The target was the bacterial protein annotated as nuclear protein SET.

Target sequence: MLVVRDTDSKGRGVFAQKDFAKGEVIEKACVIVIPKKQVKLIVQTVLFNYYFNWHGESGAIALGLTSLFNHSYHPNALYVKNFAKRVIEVIAYQDIDAGEEITVNYNGRVDDVSPVWFDVV

Starting nanobody, numbered sequentially along the chain: QVQLVESGGGLVQAGGSLRLSCAASGIFFTFPINAWYRQDPGKQRALVARILFDDTITYDDSVKGRFTISRDNAKNTVHLQMNSLKPEDTAVYYCNAARSRLGDSYWGQGTQVTVSS

This is the structural model for those sequences.
Amino acid sequence: MLVVRDTDSKGRGVFAQKDFAKGEVIEKACVIVIPKKQVKLIVQTVLFNYYFNWHGESGAIALGLTSLFNHSYHPNALYVKNFAKRVIEVIAYQDIDAGEEITVNYNGRVDDVSPVWFDVV
Amino acid sequence: QVQLVESGGGLVQAGGSLRLSCAASGIFFTFPINAWYRQDPGKQRALVARILFDDTITYDDSVKGRFTISRDNAKNTVHLQMNSLKPEDTAVYYCNAARSRLGDSYWGQGTQVTVSS
């Protein structure tokens, strides 16, 4: 249902292989919770670019494709965290056609226009 | 609850200096991403300077050579040394901190910097 492709900007993106209706769950990713004492270790690795904030001062690594969605200030999807079940759901924020890139707002809210602190691509 | 508190703003004549400070409380580890932003009336907040856990620093082109970002991990503080100030540096300056690339960031309430001719 999803495919990872290189984009023209040389970064990877996640693309829909089917239509998704608004409100449809695109992916339900289990997470590996990173205890707070270990967060300082992973921020010194490539995982700094892929981990999520989690409950308290802990972090999480999402399994599957959930960490690979690109940022957009005009996203077509959003993340929903379930701390008790240790999952992140990627949910269509609007209808998504097959072949479209799926994007999320890295600030966590679809309408958050706060600057992202990274200057990737 | 995490709180960021800015200090050191104020009124200064052109050519002068100010040192902004940002103290973080309510957290047990040092933020790996720290930054200063400015906001002009009617505009979105714009990056002024950012420092990462590995001391990688980014400056806006307009402040390079005049401003210096630094941090003191022992005190959990971040500073912006502002030298050779110009009237166009007048803005509200916000301290910003984040734990990761993906997720919430924290903002201070802002401190006014005013540079007179």

All structures and binding outcomes here were predicted in silico, not measured.

Following I33L, the nanobody was predicted to bind less tightly, and the starting sequence remained the working design. I33, in CDR1, had packed against target F48 and W117, whereas the mutant could not be placed reliably. Leucine is just as hydrophobic but branches one carbon farther from the backbone, so the difficulty may have been one of shape.

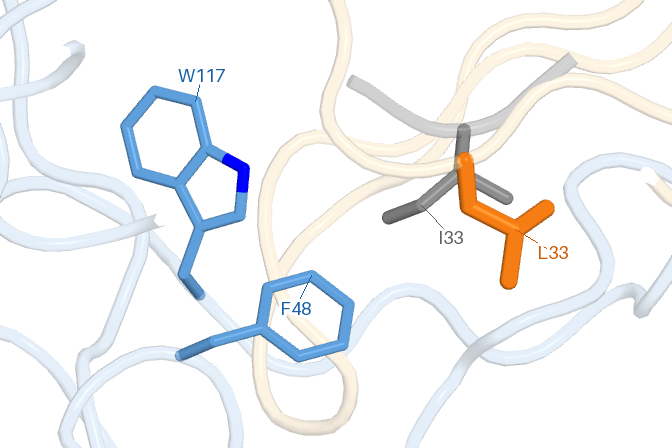
I33L beside target F48 and W117, with the old side chain in gray, the new one in orange and target residues in blue. Only one of the repeated predictions is pictured each time, with dashes for its possible hydrogen bonds; a bond that most other predictions lack is treated as absent in the text.

Given S100E, the model expected diminished binding, and the change was dropped. In CDR3, S100 had rested on target Y51 and hydrogen-bonded to target N53 and, through its own backbone, to target W117. The mutant's position was uncertain. A long, charged glutamate may have been hard to accommodate where a small hydroxyl had sat among aromatic rings.

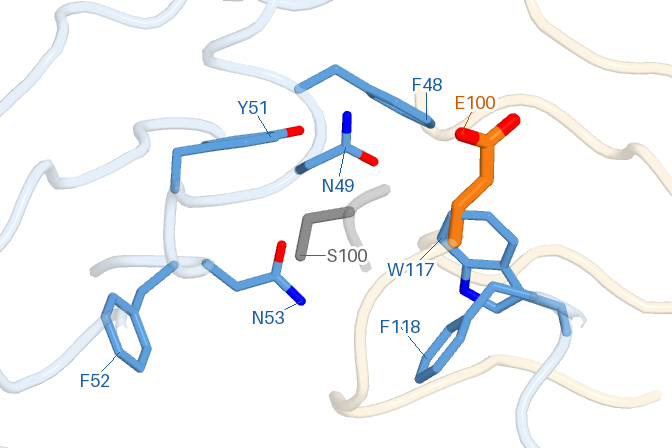
S100E laid onto the earlier design's pose, near target Y51, N53 and W117.

The verdict on F53I was a predicted loss, so phenylalanine stayed. This CDR2 ring had covered V43, Q44 and F48 on a helical part of the target. No dependable binding mode emerged for the mutant. Isoleucine kept the hydrophobicity but probably lacked the reach and flat face to span all three residues.

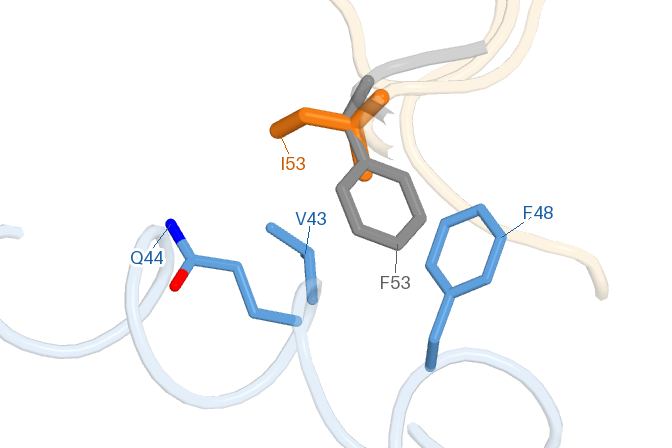
F53I next to target V43, Q44 and F48.

Relative to the working design, G103N made the modelled interaction weaker and was not kept. G103, in CDR3, had formed a backbone-to-backbone hydrogen bond with target Y106. That bond needs no particular side chain, and with the mutant's placement unresolved, the contacts did not explain the loss.

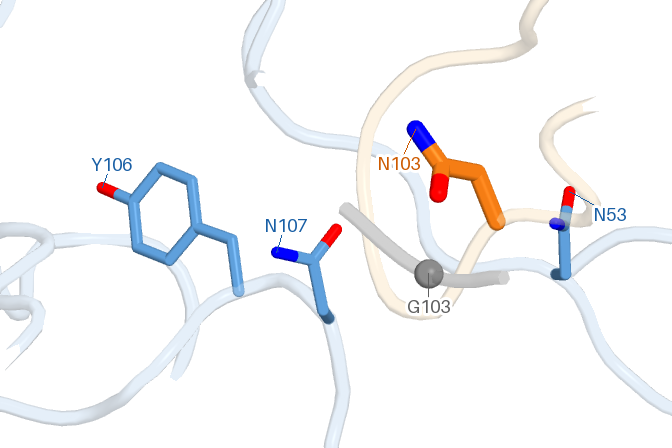
G103N with target N53, Y106 and N107.

Following R101K/G103D, the target was predicted to be bound better, and this mutant became the working design. In CDR3, K101 lay against the same target residues as the arginine had: N49, Y106, W117 and F118. D103 gave up glycine's bond to target Y106, but packed against target F52 and N53, hydrogen-bonded to the N53 backbone and formed a salt bridge with target K81. Asparagine could not have offered that charge pairing, although this mutant did not separate the two changes. Binder D104 also reached target N107, while binder F53 lost target V43 and binder R99 lost a bond to the target G56 backbone.

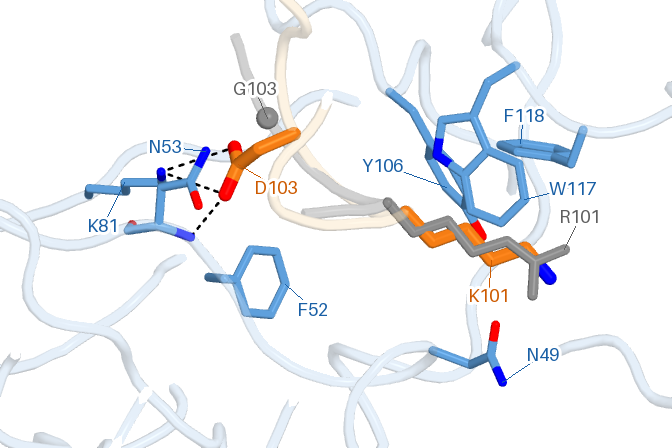
R101K/G103D among target N49, F52, N53, K81, Y106, W117 and F118.

Next came K101R, which greatly worsened predicted binding, so lysine was retained. K101 had been lodged among target N49, Y106, W117 and F118, but restoring arginine left the model unsure where the nanobody sat. This mutant was the starting sequence plus G103D, so aspartate alone had not been enough for the previous gain. The earlier contacts, shared by arginine and lysine, did not reveal why this loop favored lysine.

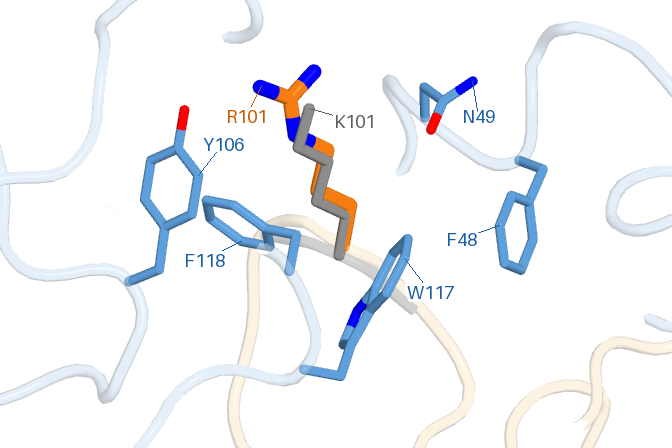
K101R near target F48, N49, Y106, W117 and F118.

Following L102R, the nanobody was predicted to bind far more tightly, and the change was carried forward. L102, in CDR3, had nestled against target Y50, F52, S67 and Y106. Arginine kept the packing against the three rings and added hydrogen bonds to target Y106 and the backbones of target N49 and S67. The pocket apparently suited a long side chain with a polar tip, able to reach groups that leucine could not bond to. Binder K101 gained a hydrogen bond to target N49, and the contacts with target V43 and G56 returned, though binder D104 stopped packing against target N107.

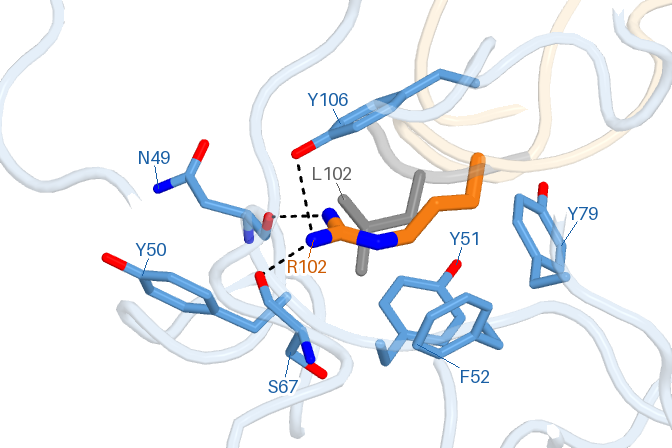
L102R among target N49, Y50, F52, S67 and Y106.

Given I33V, the model expected improved binding, and valine entered the working design. It touched target F48 and W117 just as isoleucine had, so no new contact accounted for the gain. Together with the leucine result, obtained in an earlier background, this suggested a preference for a compact side chain branched close to the backbone.

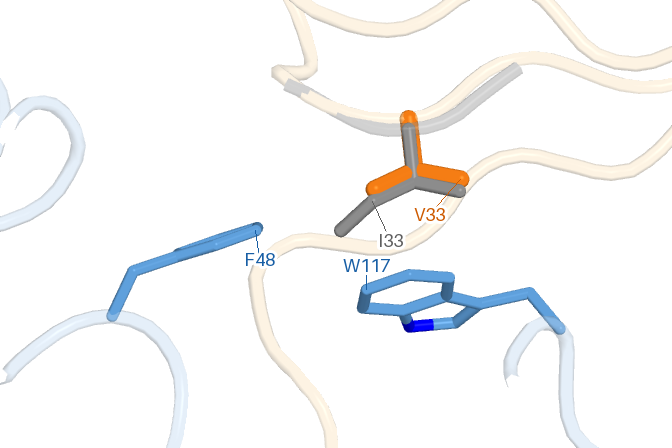
I33V against target F48 and W117.

The verdict on R50F/K101R/R102Y/D104P was a predicted gain, and all four changes were kept. In CDR2, F50 still packed against target W117 but lost arginine's hydrogen bond to its backbone. Binder framework residue Y37 now bonded to that backbone, and binder A98 joined the packing on W117, while binder L52 and S100 loosened their hold on it. R101 preserved the lysine's contacts.

Y102 lay among target Y50, F52, Y79 and Y106 and hydrogen-bonded to target Y106, the target S67 backbone and, through its own backbone, target N53. It lost the bond to target N49. In CDR3, P104 replaced a backbone bond to target N107 with packing and removed a negative charge near target D112. Better aromatic packing and less repulsion were both plausible contributors, but no single change could be credited from this mutant.

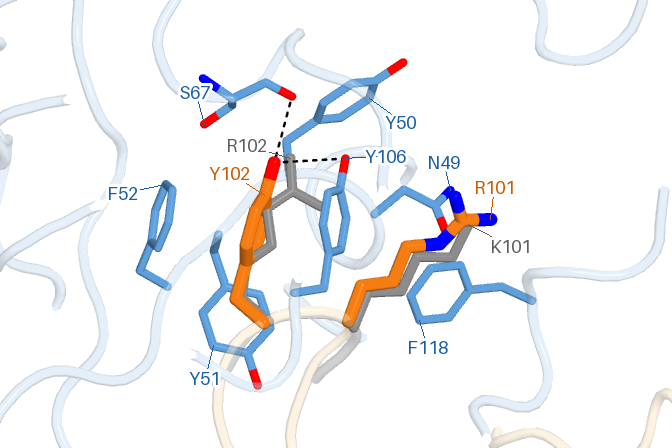
R102Y and K101R with target N49, Y50, F52, S67, Y106 and F118.

Relative to the working design, F28D/F53Y/R99W/R101G made the modelled interaction far weaker, and the set was discarded. No reliable complex was obtained. F28, in CDR1, had leaned on target E57, so aspartate risked charge repulsion, while Y53 added a hydroxyl to the ring covering target V43, Q44 and F48. Tryptophan could hardly have reproduced the bonds from R99, in CDR3, to target N53 and the backbones of target E57 and S58. G101 removed the side chain that had lain against target Y106, W117 and F118. Any of these could have contributed.

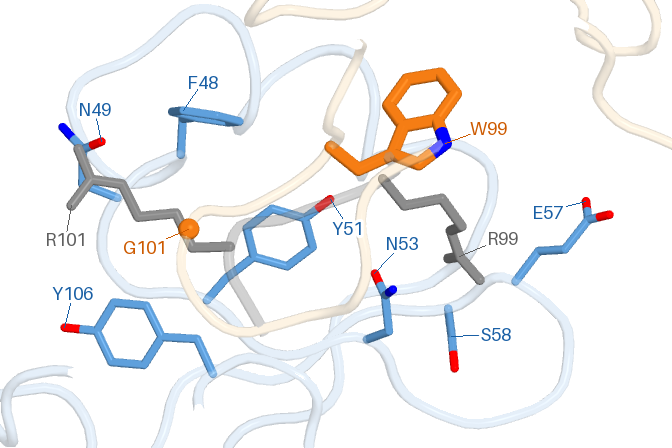
R99W and R101G near target N49, Y51, N53, E57, S58 and Y106.

Following L52F, the target was predicted to be bound far worse, and leucine stayed. L52, in CDR2, had only grazed target W117, whereas the new ring packed against both target F48 and W117. However, binder F53 lost target F48 and binder A98 lost target W117. The added bulk seemed to have displaced neighbors that were already well seated.

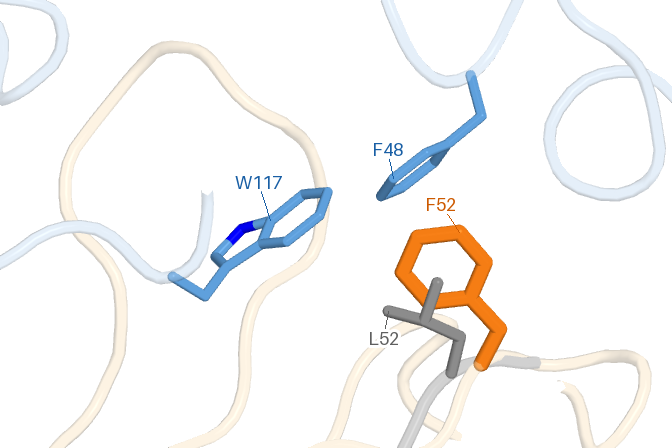
L52F beside target F48 and W117.

Next came R101K, which worsened predicted binding, so arginine was retained. Both residues hydrogen-bonded to target N49 and packed against target N49, Y106, W117 and F118, leaving the difference unexplained by contacts. Lysine had been favored when the binder carried L102, and arginine was favored in this later design with Y102. The preference therefore appeared to depend on the surrounding binder sequence.

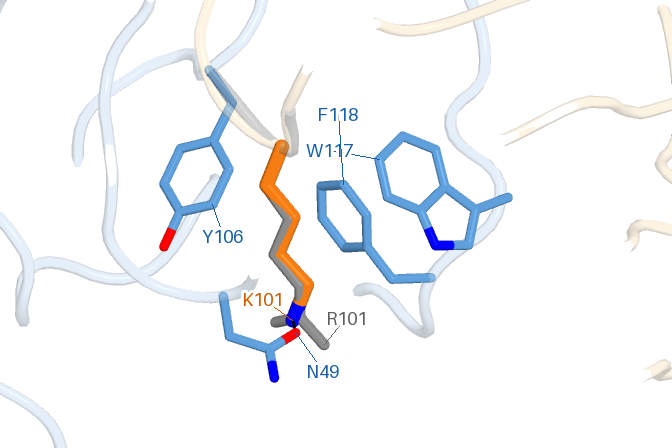
R101K among target N49, Y106, W117 and F118.

Following F50P, the nanobody was predicted to bind about as tightly as the working design, which stayed unchanged. Proline kept only a glancing contact with target W117, against which phenylalanine had packed, and binder framework residue L47 now met that tryptophan. The ring at binder position 50 thus looked dispensable, perhaps because a neighbor could compensate.

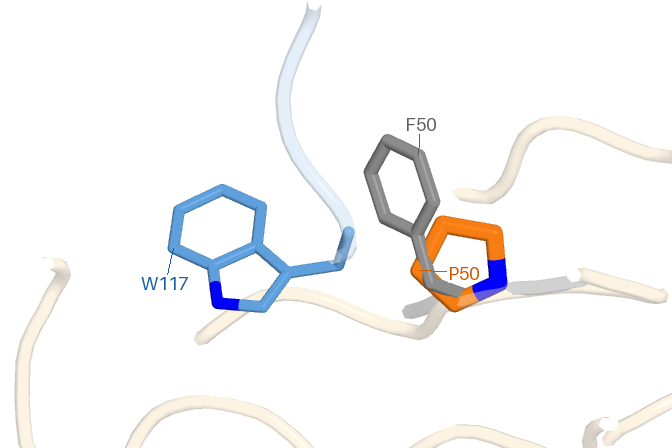
F50P next to target W117.

Given L52Y/Y102Q, the model expected greatly diminished binding, and neither change was kept. Y52 packed against target W117, but binder F50 lost that contact and binder F53 lost target V43 and F48, resembling the disruption seen with L52F. Q102 remained in its pocket, hydrogen-bonding to target Y79 and the backbones of target N49 and S67, but lacked tyrosine's ring and its bonds to target N53 and Y106. Binder F28 and S100 made new contacts with target K36 and Y51, respectively. Crowding at binder position 52 was a plausible cause, leaving the effect of glutamine alone unknown.

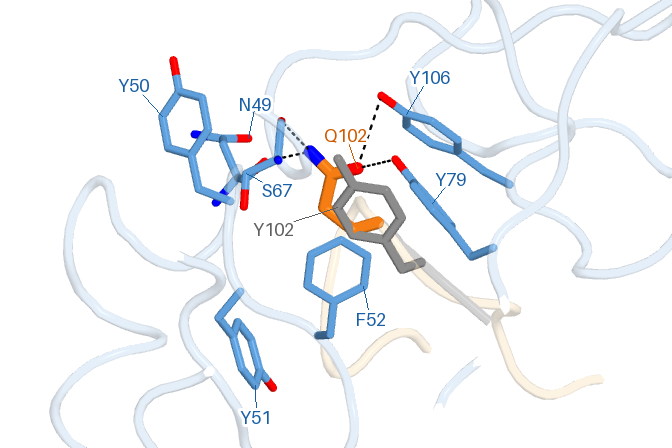
Y102Q with target N49, Y50, Y51, F52, S67, Y79 and Y106.

The verdict on Y102V/D103N was a large predicted loss, and the pair was dropped. V102 still touched target Y50, F52 and Y106, but lost target Y79 and all of tyrosine's hydrogen bonds. N103 bonded to target N53 and the target Y51 backbone, but lacked aspartate's salt bridge with target K81 and its bonds to target Y79 and Y106. CDR1 picked up target K36, K37 and V39, while binder F53, A98 and R101 each lost a contact. The nanobody may have shifted as its CDR3 anchoring weakened, though the two changes could not be disentangled.

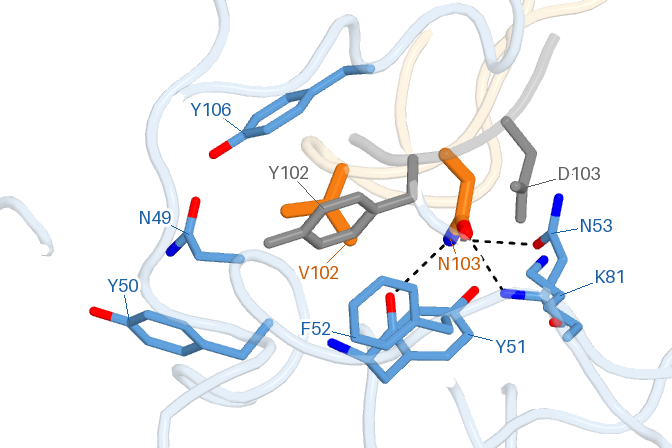
Y102V/D103N among target Y50, Y51, F52, N53, K81 and Y106.

Relative to the working design, A98V/R99M made the modelled interaction far weaker and was not adopted. In CDR3, V98 packed against target W117 as alanine had. M99 merely brushed target V39, V43, F48, Y51 and N53, and arginine's hydrogen bonds to target Y51, N53, E57 and S58 were gone. Binder F29, Y37 and L52 gained contacts, but binder F53 left target V43 and F48, and binder R101 left target W117. Losing the arginine's polar network was the likelier cause, although strain from the larger valine could not be excluded.

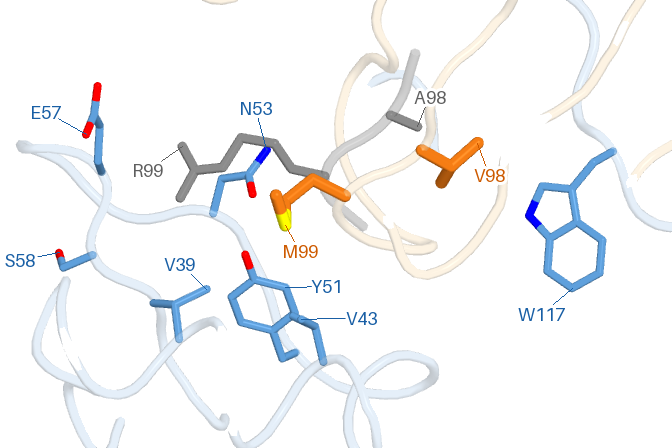
A98V/R99M near target V43, Y51, N53, E57, S58 and W117.

The best design overall differed from the start by I33V/R50F/L102Y/G103D/D104P. It had a confidently modelled interface and was predicted to bind far better than the starting nanobody.

Final sequence: QVQLVESGGGLVQAGGSLRLSCAASGIFFTFPVNAWYRQDPGKQRALVAFILFDDTITYDDSVKGRFTISRDNAKNTVHLQMNSLKPEDTAVYYCNAARSRYDPSYWGQGTQVTVSS

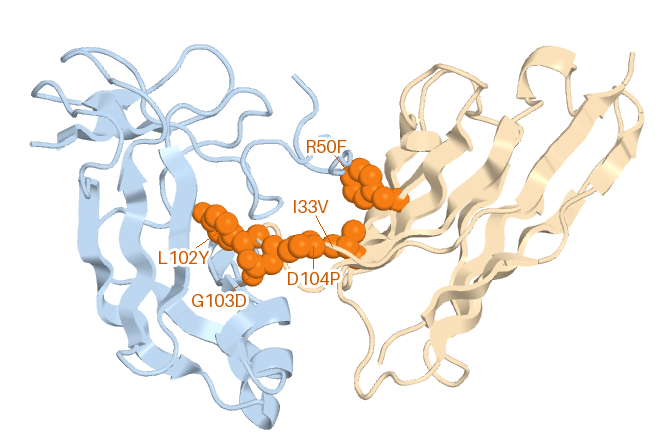
The whole final complex, with the target in pale blue, the binder in pale orange and side chains that differ from the start as orange spheres.

The predictions favored a binder anchored through CDR3. The clearest gain from a single change came at binder position 102, where the pocket formed by target Y50, F52 and Y106 suited a large side chain able to both pack and hydrogen-bond, such as arginine or tyrosine. Beside it, the favored designs had an aspartate at 103 facing target K81, a small serine at 100, and an arginine at 99 bonding to target N53, E57 and S58, though the roles of 99 and 103 were inferred largely from combined changes. Position 101 favored a long, basic side chain against target Y106, W117 and F118, with the choice of arginine or lysine depending on context.

Around target V43, F48 and W117, the predictions favored hydrophobic residues of the right size: valine at binder position 33, phenylalanine at 53 and leucine at 52, with more freedom at 50. Binder framework residues Y37, R45 and W107 rested on target P115 but were never varied. The predictions argued against leucine at 33, isoleucine at 53, glutamate at 100, aromatic bulk at 52, and combinations that stripped CDR3 of its hydrogen bonds and salt bridge.